# Substitutions in a minibinder against homogentisate 1,2-dioxygenase

The target was homogentisate 1,2-dioxygenase from Sphingomonas, possibly a single domain of it.

Target sequence: MKFLIGATALLLAVPAAAQTAETPDCRVTTPAYPGPLATWPKPTVSDGKLIAVGQATKLVLVPQAKLTYAVKPQKDGLGAVLTVQVMEKGRYQIASSGRVWIDVVHAGGALASVEHGHGAACSGIAKIVQFDLEPGPYTIALSGGTSPDLTLLIAPAS

Starting binder sequence: SSRENRIDYAAVSEADFEQYLNPMIRYMRKRYGGEAREKIRRFLRSLIADVEISVREAEEEARSAGSREAARAARRLRAHLRILRRFLRRFSG

Predicted starting complex, target first:
């Protein structure tokens, strides 16, 4: 005696969990700092003009009148003029803890950014700007800051 | 040319220069694995070459203009060369 119950497999479409636009509770949300951003929560303190790729640095921004810009600043306010050495061709992200204008300067000209975005919720990253860079030295020119304290990180995008 | 983009090393204190080199080396060690040693040596040699140019320029300005500021810049740049050469020795052999 063999009977096959032909079970029609009813594919129940499980509704994709609707992602609600909730403000995360930063007391219980653990931000992720993906590989290239891993140093973000452990910045070095520096008042220097040099920044290292891959290391978050706490800067003190100063009145822009005290600075020499190779390219006219986009905004008035507090700023910094920094140098970074790029060792490999690639896409780089520049993360900042505050709202500042970020120019990357090479050969006296500002480079076009390729993408803008924000950091992950609760990360303390207010802005990320991406640039395609060749090996060599670059100037990072910051302008339009409203606070003297800023954390900055340049790292590979991937 | 890369001269137009040269870092103003005379504007950087010795402490800040070391705080730049250490994390840059740590980044390269983590990023490049087995190739890191050679890349770090190339990085340090490139900086030495740049700073040597800056020393010559600062010393020329000190002589030609009698500038005490340029003379102080030259002394700081020579201190940075000593730091760079010390770092490079860590990766010798």
């Amino acid at each position: 005696m063999k009977f096959l119950i032909g079970a029609t497999a009813l594919l129940l479409a499980v509704p994709a969990a609707a992602q609600t636009a909730e403000t995360p509770d930063c007391r219980v949300t653990t931000p992720a700092y993906p590989g290239p951003l891993a140093t973000w929560p452990k910045p070095t303190v520096s008042d220097g003009k040099l920044i290292a790729v891959g290391q978050a640095t706490k800067l003190v921004l100063v009145p822009q009148a005290k600075l020499t810009y190779a390219v006219k600043p986009q905004k008035d306010g507090l700023g910094a003029v920094l140098t970074v050495q790029v060792m490999e061709k690639g896409r780089y992200q520049i993360a900042s803890s505050g709202r500042v204008w970020i120019d990357v300067v090479h050969a006296g000209g500002a480079l076009a950014s390729v993408e803008h975005g924000h950091g992950a919720a609760c990360s303390g990253i207010a802005k990320i700007v991406q640039f395609d860079l060749e090996p060599g030295p670059y100037t990072i020119a910051l302008s339009g800051g409203t606070s003297p304290d800023l954390t900055l990180l340049i790292a590979p995008a991937s | 040319s890369s001269r137009e983009n040269r870092i103003d090393y005379a504007a950087v204190s010795e402490a800040d220069f070391e705080q730049y080199l250490n994390p840059m080396i740590r980044y390269m060690r983590k990023r490049y694995g087995g190739e890191a040693r050679e890349k770090i040596r190339r990085f340090l040699r490139s900086l030495i070459a740049d700073v040597e140019i800056s020393v010559r320029e600062a010393e020329e300005e000190a002589r030609s203009a009698g500038s005490r500021e340029a003379a102080r810049a030259a002394r700081r740049l020579r201190a940075h060369l000593r730091i760079l050469r010390r770092f490079l020795r860590r990766f010798s052999g």

All structures and binding effects described here were computed, and none was measured.

## Design 1: S46V

The S46V mutant was predicted to bind the target more avidly than the starting sequence. Serine 46, in the binder's second helix, had made no consistent contact, whereas valine just reached the target's Q85 and M87. The binder's K39 also gained packing against target E88. A small nonpolar group may suit the neighborhood of a methionine better than a hydroxyl does, although the new contact was light. This variant became the parent sequence.

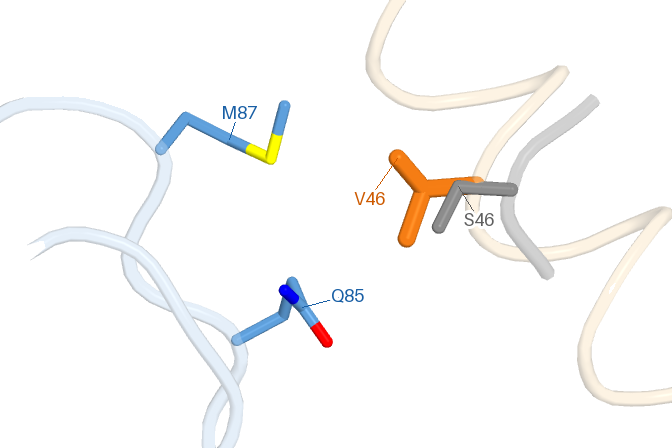
S46V beside target Q85 and M87, with the old side chain in gray, the new one in orange and target residues in blue. Throughout, dashed lines are the polar contacts of just the one model drawn; only those that persist from model to model count as bonds in the text.

## Design 2: Y32E

With Y32E in place, the binder was expected to bind less well than the parent sequence. Tyrosine 32, in the first helix, had rested against the target's E88. Glutamate put a negative charge beside that acidic residue, and the binder's R31 lost its hydrogen bond to the backbone of target S158. Repulsion and the loss of the ring probably both contributed. Y32 was retained.

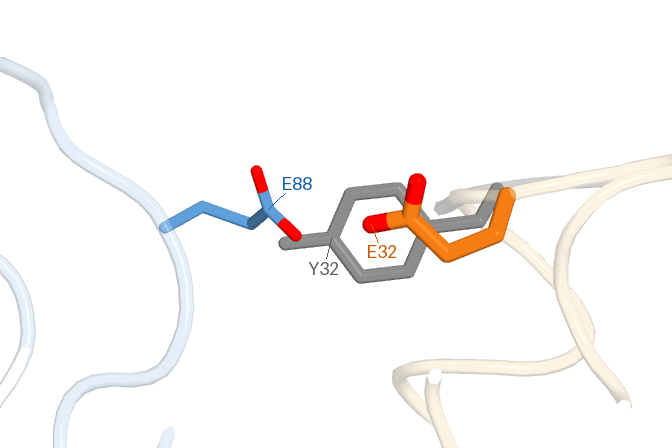
Y32E beside target E88.

## Design 3: E4H

Adding E4H made no appreciable difference to predicted binding. Glutamate 4, in the binder's N-terminal loop, had only grazed the target's G108 and T139, while histidine lay against target A107. Exchanging contacts in a potentially flexible loop may be worth little, and the substitution was not kept.

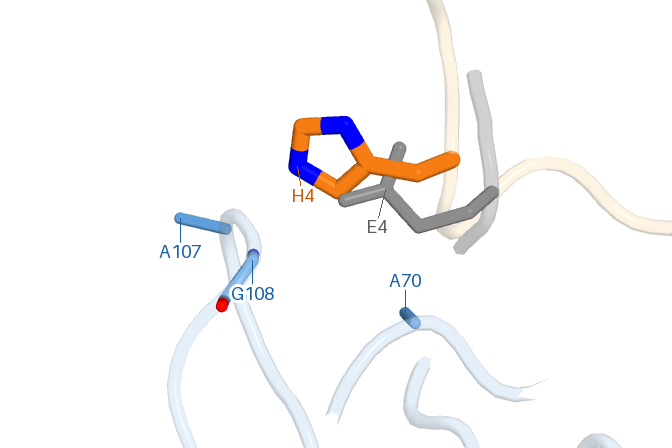
E4H with target A70, A107 and G108.

## Design 4: D16Y

Relative to the parent sequence, D16Y gave a far poorer predicted binder. Aspartate 16, in the first helix, had sat close to the target's D47, so removing its charge might have seemed helpful. The tyrosine variant, however, could not be placed reliably on the target. One possible reason is that the ring was too bulky to fit beside this target loop. D16 stayed.

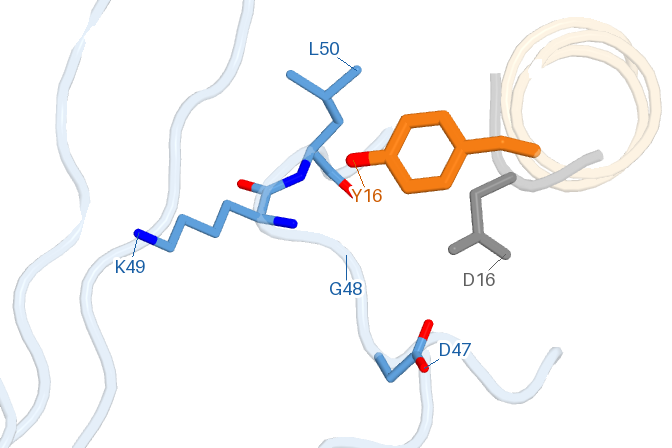
D16Y, with the variant laid onto the earlier design's pose, near target D47, G48, K49 and L50.

## Design 5: Y20M

Prediction placed Y20M far below the parent sequence. Tyrosine 20, in the first helix, had covered the target's L50, I51 and A52, and with methionine no dependable binding arrangement emerged. Methionine is also hydrophobic, but it is narrower and more flexible, which suggests that this nonpolar stretch favored a broad, rigid ring. The tyrosine was kept.

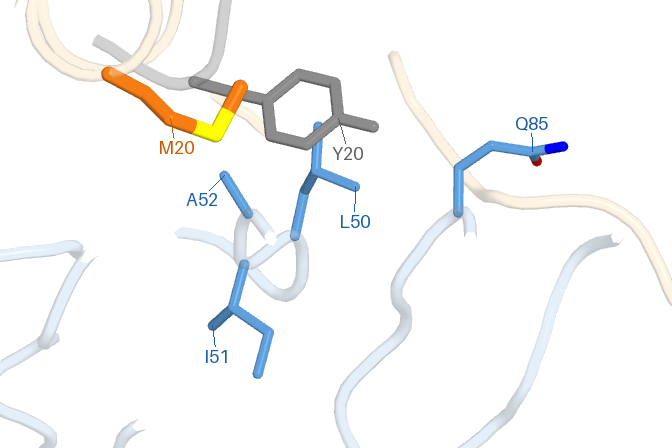
Y20M with target L50, I51, A52 and Q85.

## Design 6: Y32V

The Y32V mutant was expected to bind far less avidly than the parent sequence, and its position on the target was uncertain. Valine removed the ring that had leaned on the target's E88 without adding a charge. Repulsion alone therefore could not explain both results at binder position 32. The shared loss of tyrosine's reach and flat surface seemed a likelier cause, and Y32 again remained.

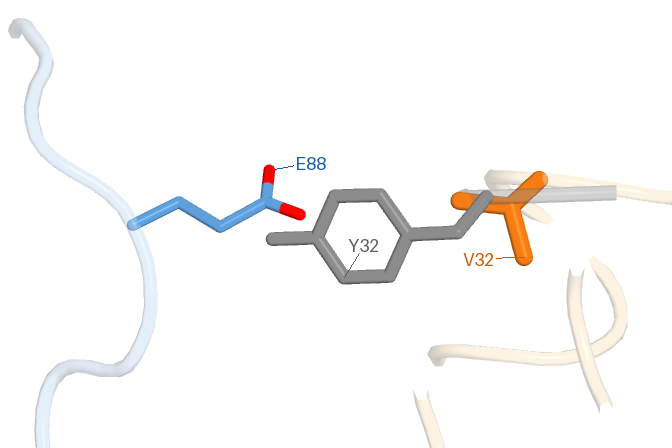
Y32V next to target E88.

## Design 7: I7Y

With I7Y in place, modelled binding was much worse than for the parent sequence. Isoleucine 7, in the N-terminal loop, had nestled against the target's L50 and T83, but the variant yielded no trustworthy complex. A compact, branched side chain may fit where a long ring with a polar tip cannot. The substitution was discarded.

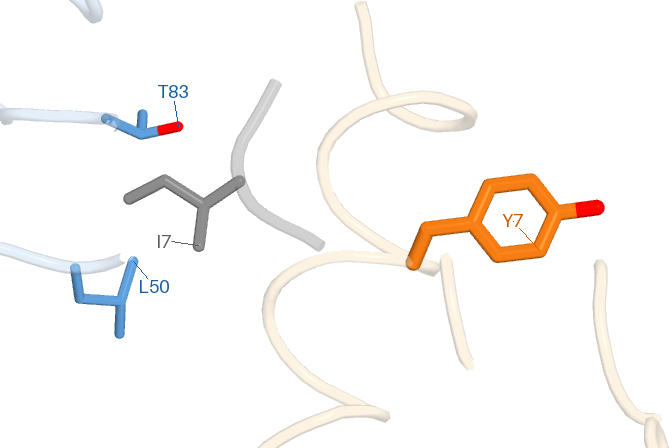
I7Y, with the variant laid onto the earlier design's pose, beside target L50 and T83.

## Design 8: R31H

Adding R31H was predicted to make binding far weaker. Arginine 31, in the first helix, had lain along the target's P156 and hydrogen-bonded to the backbone of S158, the last residue of the target chain. The histidine variant had no reliable placement. Histidine is shorter and usually uncharged, so it may have been unable to serve both roles. R31 was retained.

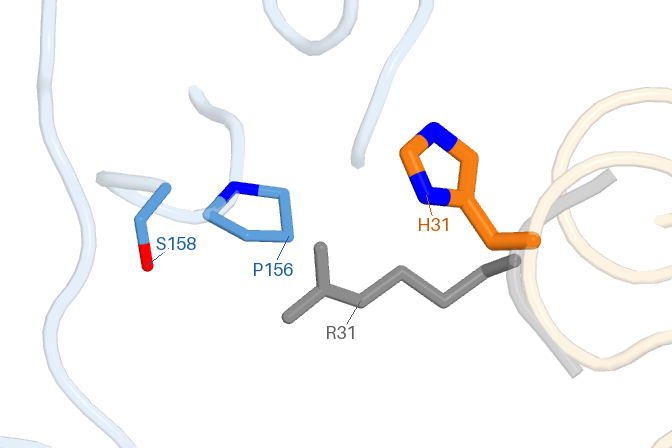
R31H with target P156 and S158.

## Design 9: E4M

Relative to the parent sequence, E4M gave a roughly equivalent predicted binder. Methionine brushed the target's A107 and G108, much as glutamate had brushed G108 and T139. Acidic, aromatic and nonpolar side chains had now fared alike at this loop position, suggesting that it contributed little. E4 stayed.

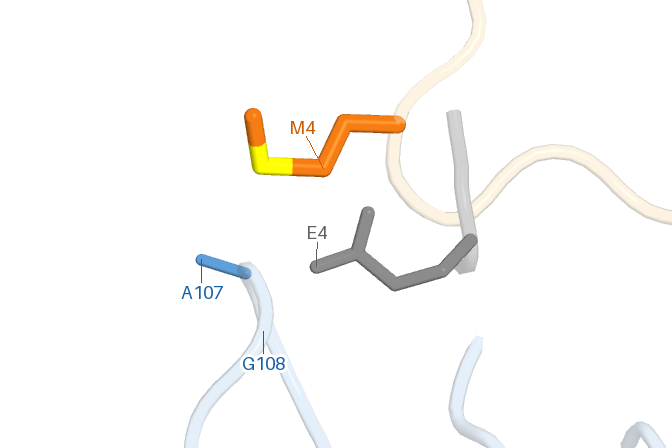
E4M, with the old binder laid onto the new pose, near target A107 and G108.

## Design 10: P23N

Prediction placed P23N above the parent sequence. Proline 23 had touched the target's A52 and Q55, whereas asparagine kept only the contact with Q55, so the contacts did not explain the gain. The position lies within the binder's first helix, where proline cannot donate the usual backbone hydrogen bond. Removing it may have relaxed the helix. S46V+P23N became the parent sequence.

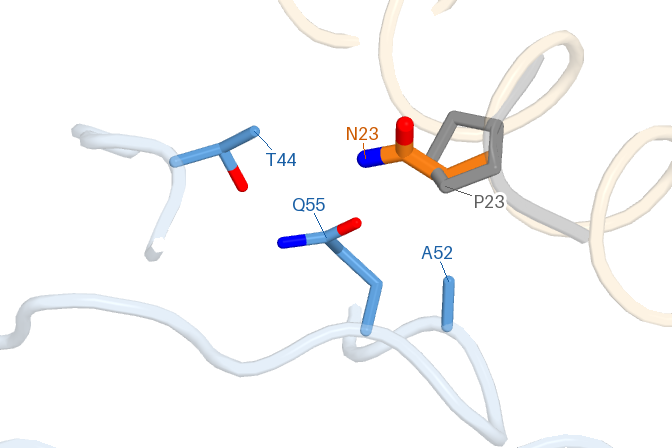
P23N with target T44, A52 and Q55.

## Design 11: S1Q

The S1Q mutant was expected to bind about as avidly as the parent sequence. The binder's first residue had made no lasting contact as serine, and as glutamine it skimmed the target's A107. The binder's N5 also gained a hydrogen bond to the A107 backbone. Contacts near a mobile chain end may be too fleeting to matter, and S1Q was not carried forward.

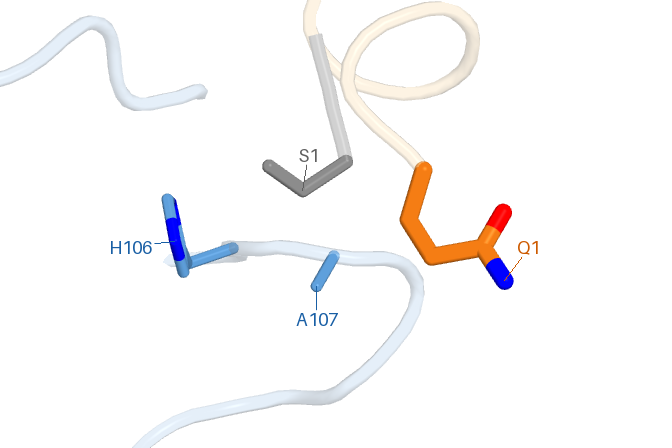
S1Q near target H106 and A107.

## Design 12: M24Q

With M24Q in place, the binder was predicted to bind better than the parent sequence. Methionine 24, in the first helix, had pressed against the target's A52 and V53. Glutamine kept the A52 contact and formed a hydrogen bond to the V53 backbone. It is similar to methionine in length, but its amide can satisfy exposed backbone groups, which may have been the advantage.

Other contacts shifted too. The binder's I7 gained packing against target Q85 and P137, and its Y9 against target L50, while its F43 lost contact with Q85. The benefit may thus have extended beyond the new bond. S46V+P23N+M24Q became the parent sequence.

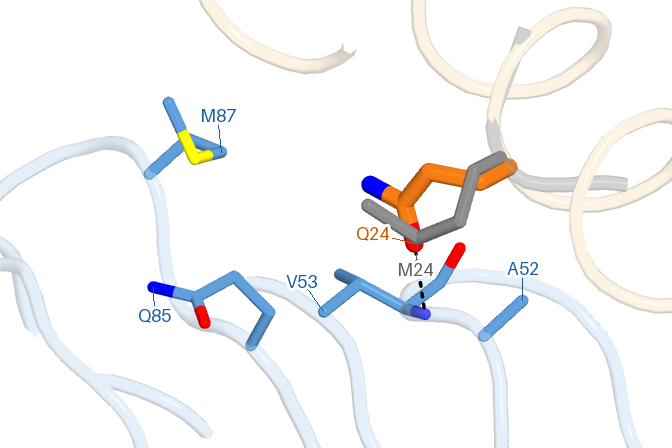
M24Q with target A52, V53, Q85 and M87.

## Design 13: Y27F

Adding Y27F left predicted binding essentially unchanged. In the binder's first helix, phenylalanine covered the same target residues as tyrosine had: V53, G54 and P156. The ring appeared to supply the packing, with little need for the hydroxyl. As there was no gain, Y27 remained.

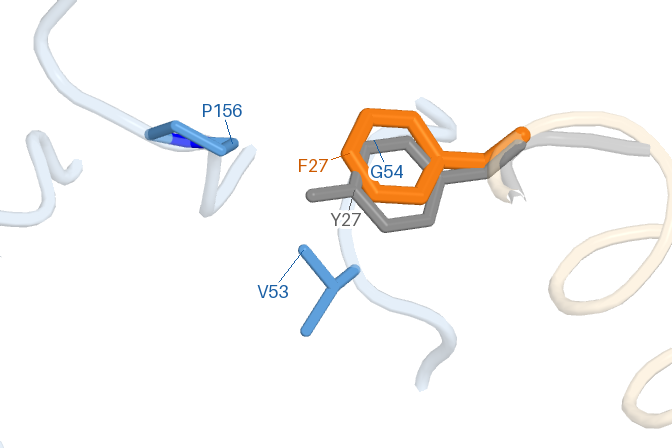
Y27F against target V53, G54 and P156.

## Design 14: D16S

Relative to the parent sequence, D16S made a comparable predicted binder. In that parent, aspartate 16 had hydrogen-bonded to the backbone of the target's D47 despite their like charges. Serine dropped the charge and still bonded to D47. Taken with D16Y, this suggested that a small polar side chain mattered more here than charge did. D16 was kept.

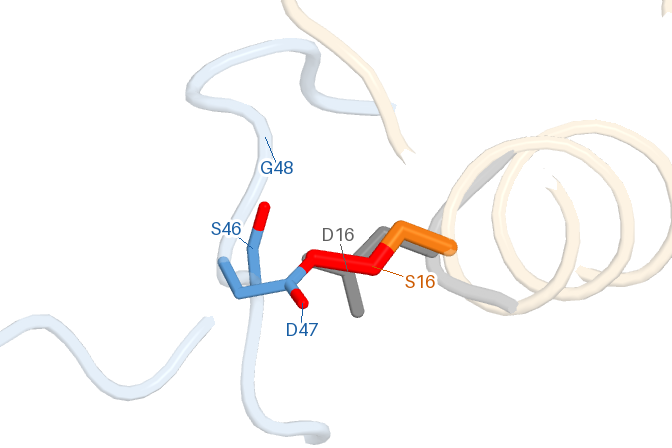
D16S beside target S46, D47 and G48.

## Design 15: N23T

Prediction placed N23T about level with the parent sequence. In that parent, asparagine 23 had formed a hydrogen bond to the target's T44 as well as touching Q55. Threonine gave up the bond and lay against A52 and Q55, while the binder's Q24 gained packing against target V53. The bond to T44 therefore seemed replaceable, but the exchange brought no benefit and N23 stayed.

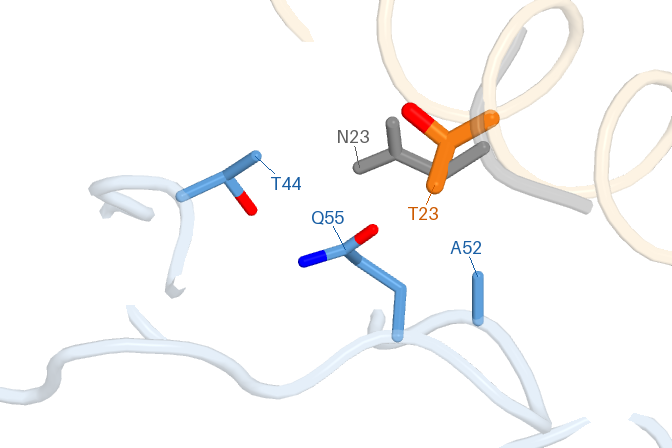
N23T with target T44, A52 and Q55.

## Design 16: N23D

The N23D mutant was expected to bind much as the parent sequence did. Aspartate preserved both the hydrogen bond to the target's T44 and the contact with Q55, although the binder's Q19 lost its bond to the backbone of target V45. Asparagine, threonine and aspartate had fared alike, consistent with the earlier gain coming from the removal of proline. N23D was not adopted.

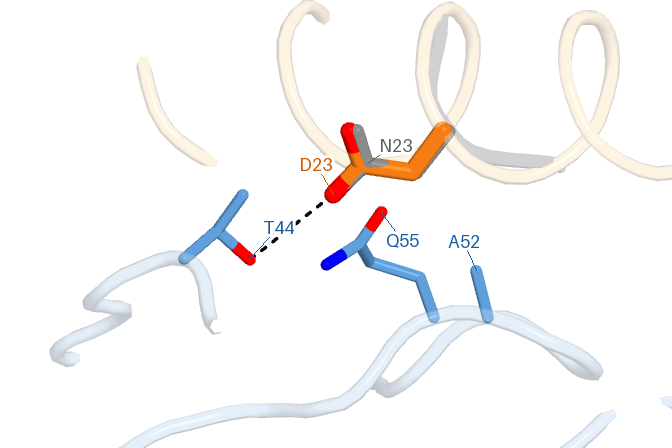
N23D with target T44, A52 and Q55.

## The resulting binder: S46V+P23N+M24Q

The best design overall carried S46V+P23N+M24Q. It was predicted to bind far better than the starting sequence, and its interface was modelled with confidence.

Final binder sequence: SSRENRIDYAAVSEADFEQYLNNQIRYMRKRYGGEAREKIRRFLRVLIADVEISVREAEEEARSAGSREAARAARRLRAHLRILRRFLRRFSG

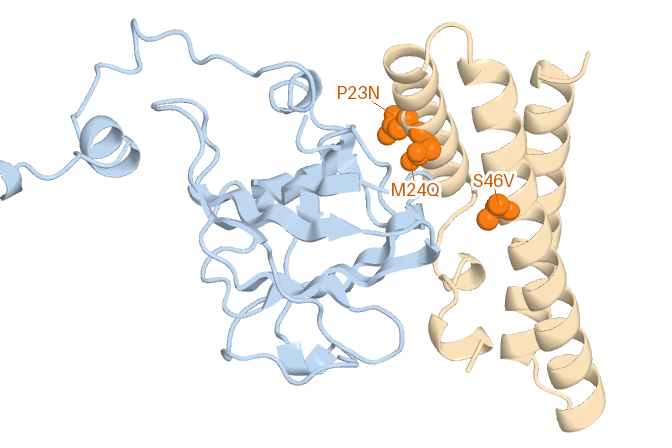
The final complex, with the target in pale blue, the binder in pale orange and the side chains that differ from the start as orange spheres.

## What the predictions favored for this target

The predictions favored nonpolar cover over the target's L50 to V53 stretch and its neighbors. The binder's I7, Y9, V12, F17 and Y20 all gathered around target L50. Among the residues tried, position 7 preferred compact isoleucine and position 20 an aromatic ring. Either tyrosine or phenylalanine served at binder position 27, over target V53, G54 and P156. In the second helix, binder F43 met target M87, and valine was preferable to serine at position 46.

Polar side chains were favored where they could reach the target's backbone: glutamine at binder position 24 for V53, arginine at 31 for S158, and a small residue at 16 for the loop at D47. Binder position 23 accepted asparagine, threonine or aspartate. The target's E88 was surrounded by the binder's Y32 and by salt bridges from K39 and R42, although those two basic residues were never varied.

The predictions argued against proline at binder position 23, bulky tyrosine at 7 or 16, and giving up Y20, R31 or Y32 for the smaller residues tried, including an acid beside target E88. Substitutions at binder positions 1 and 4 rearranged peripheral contacts without improving predicted binding.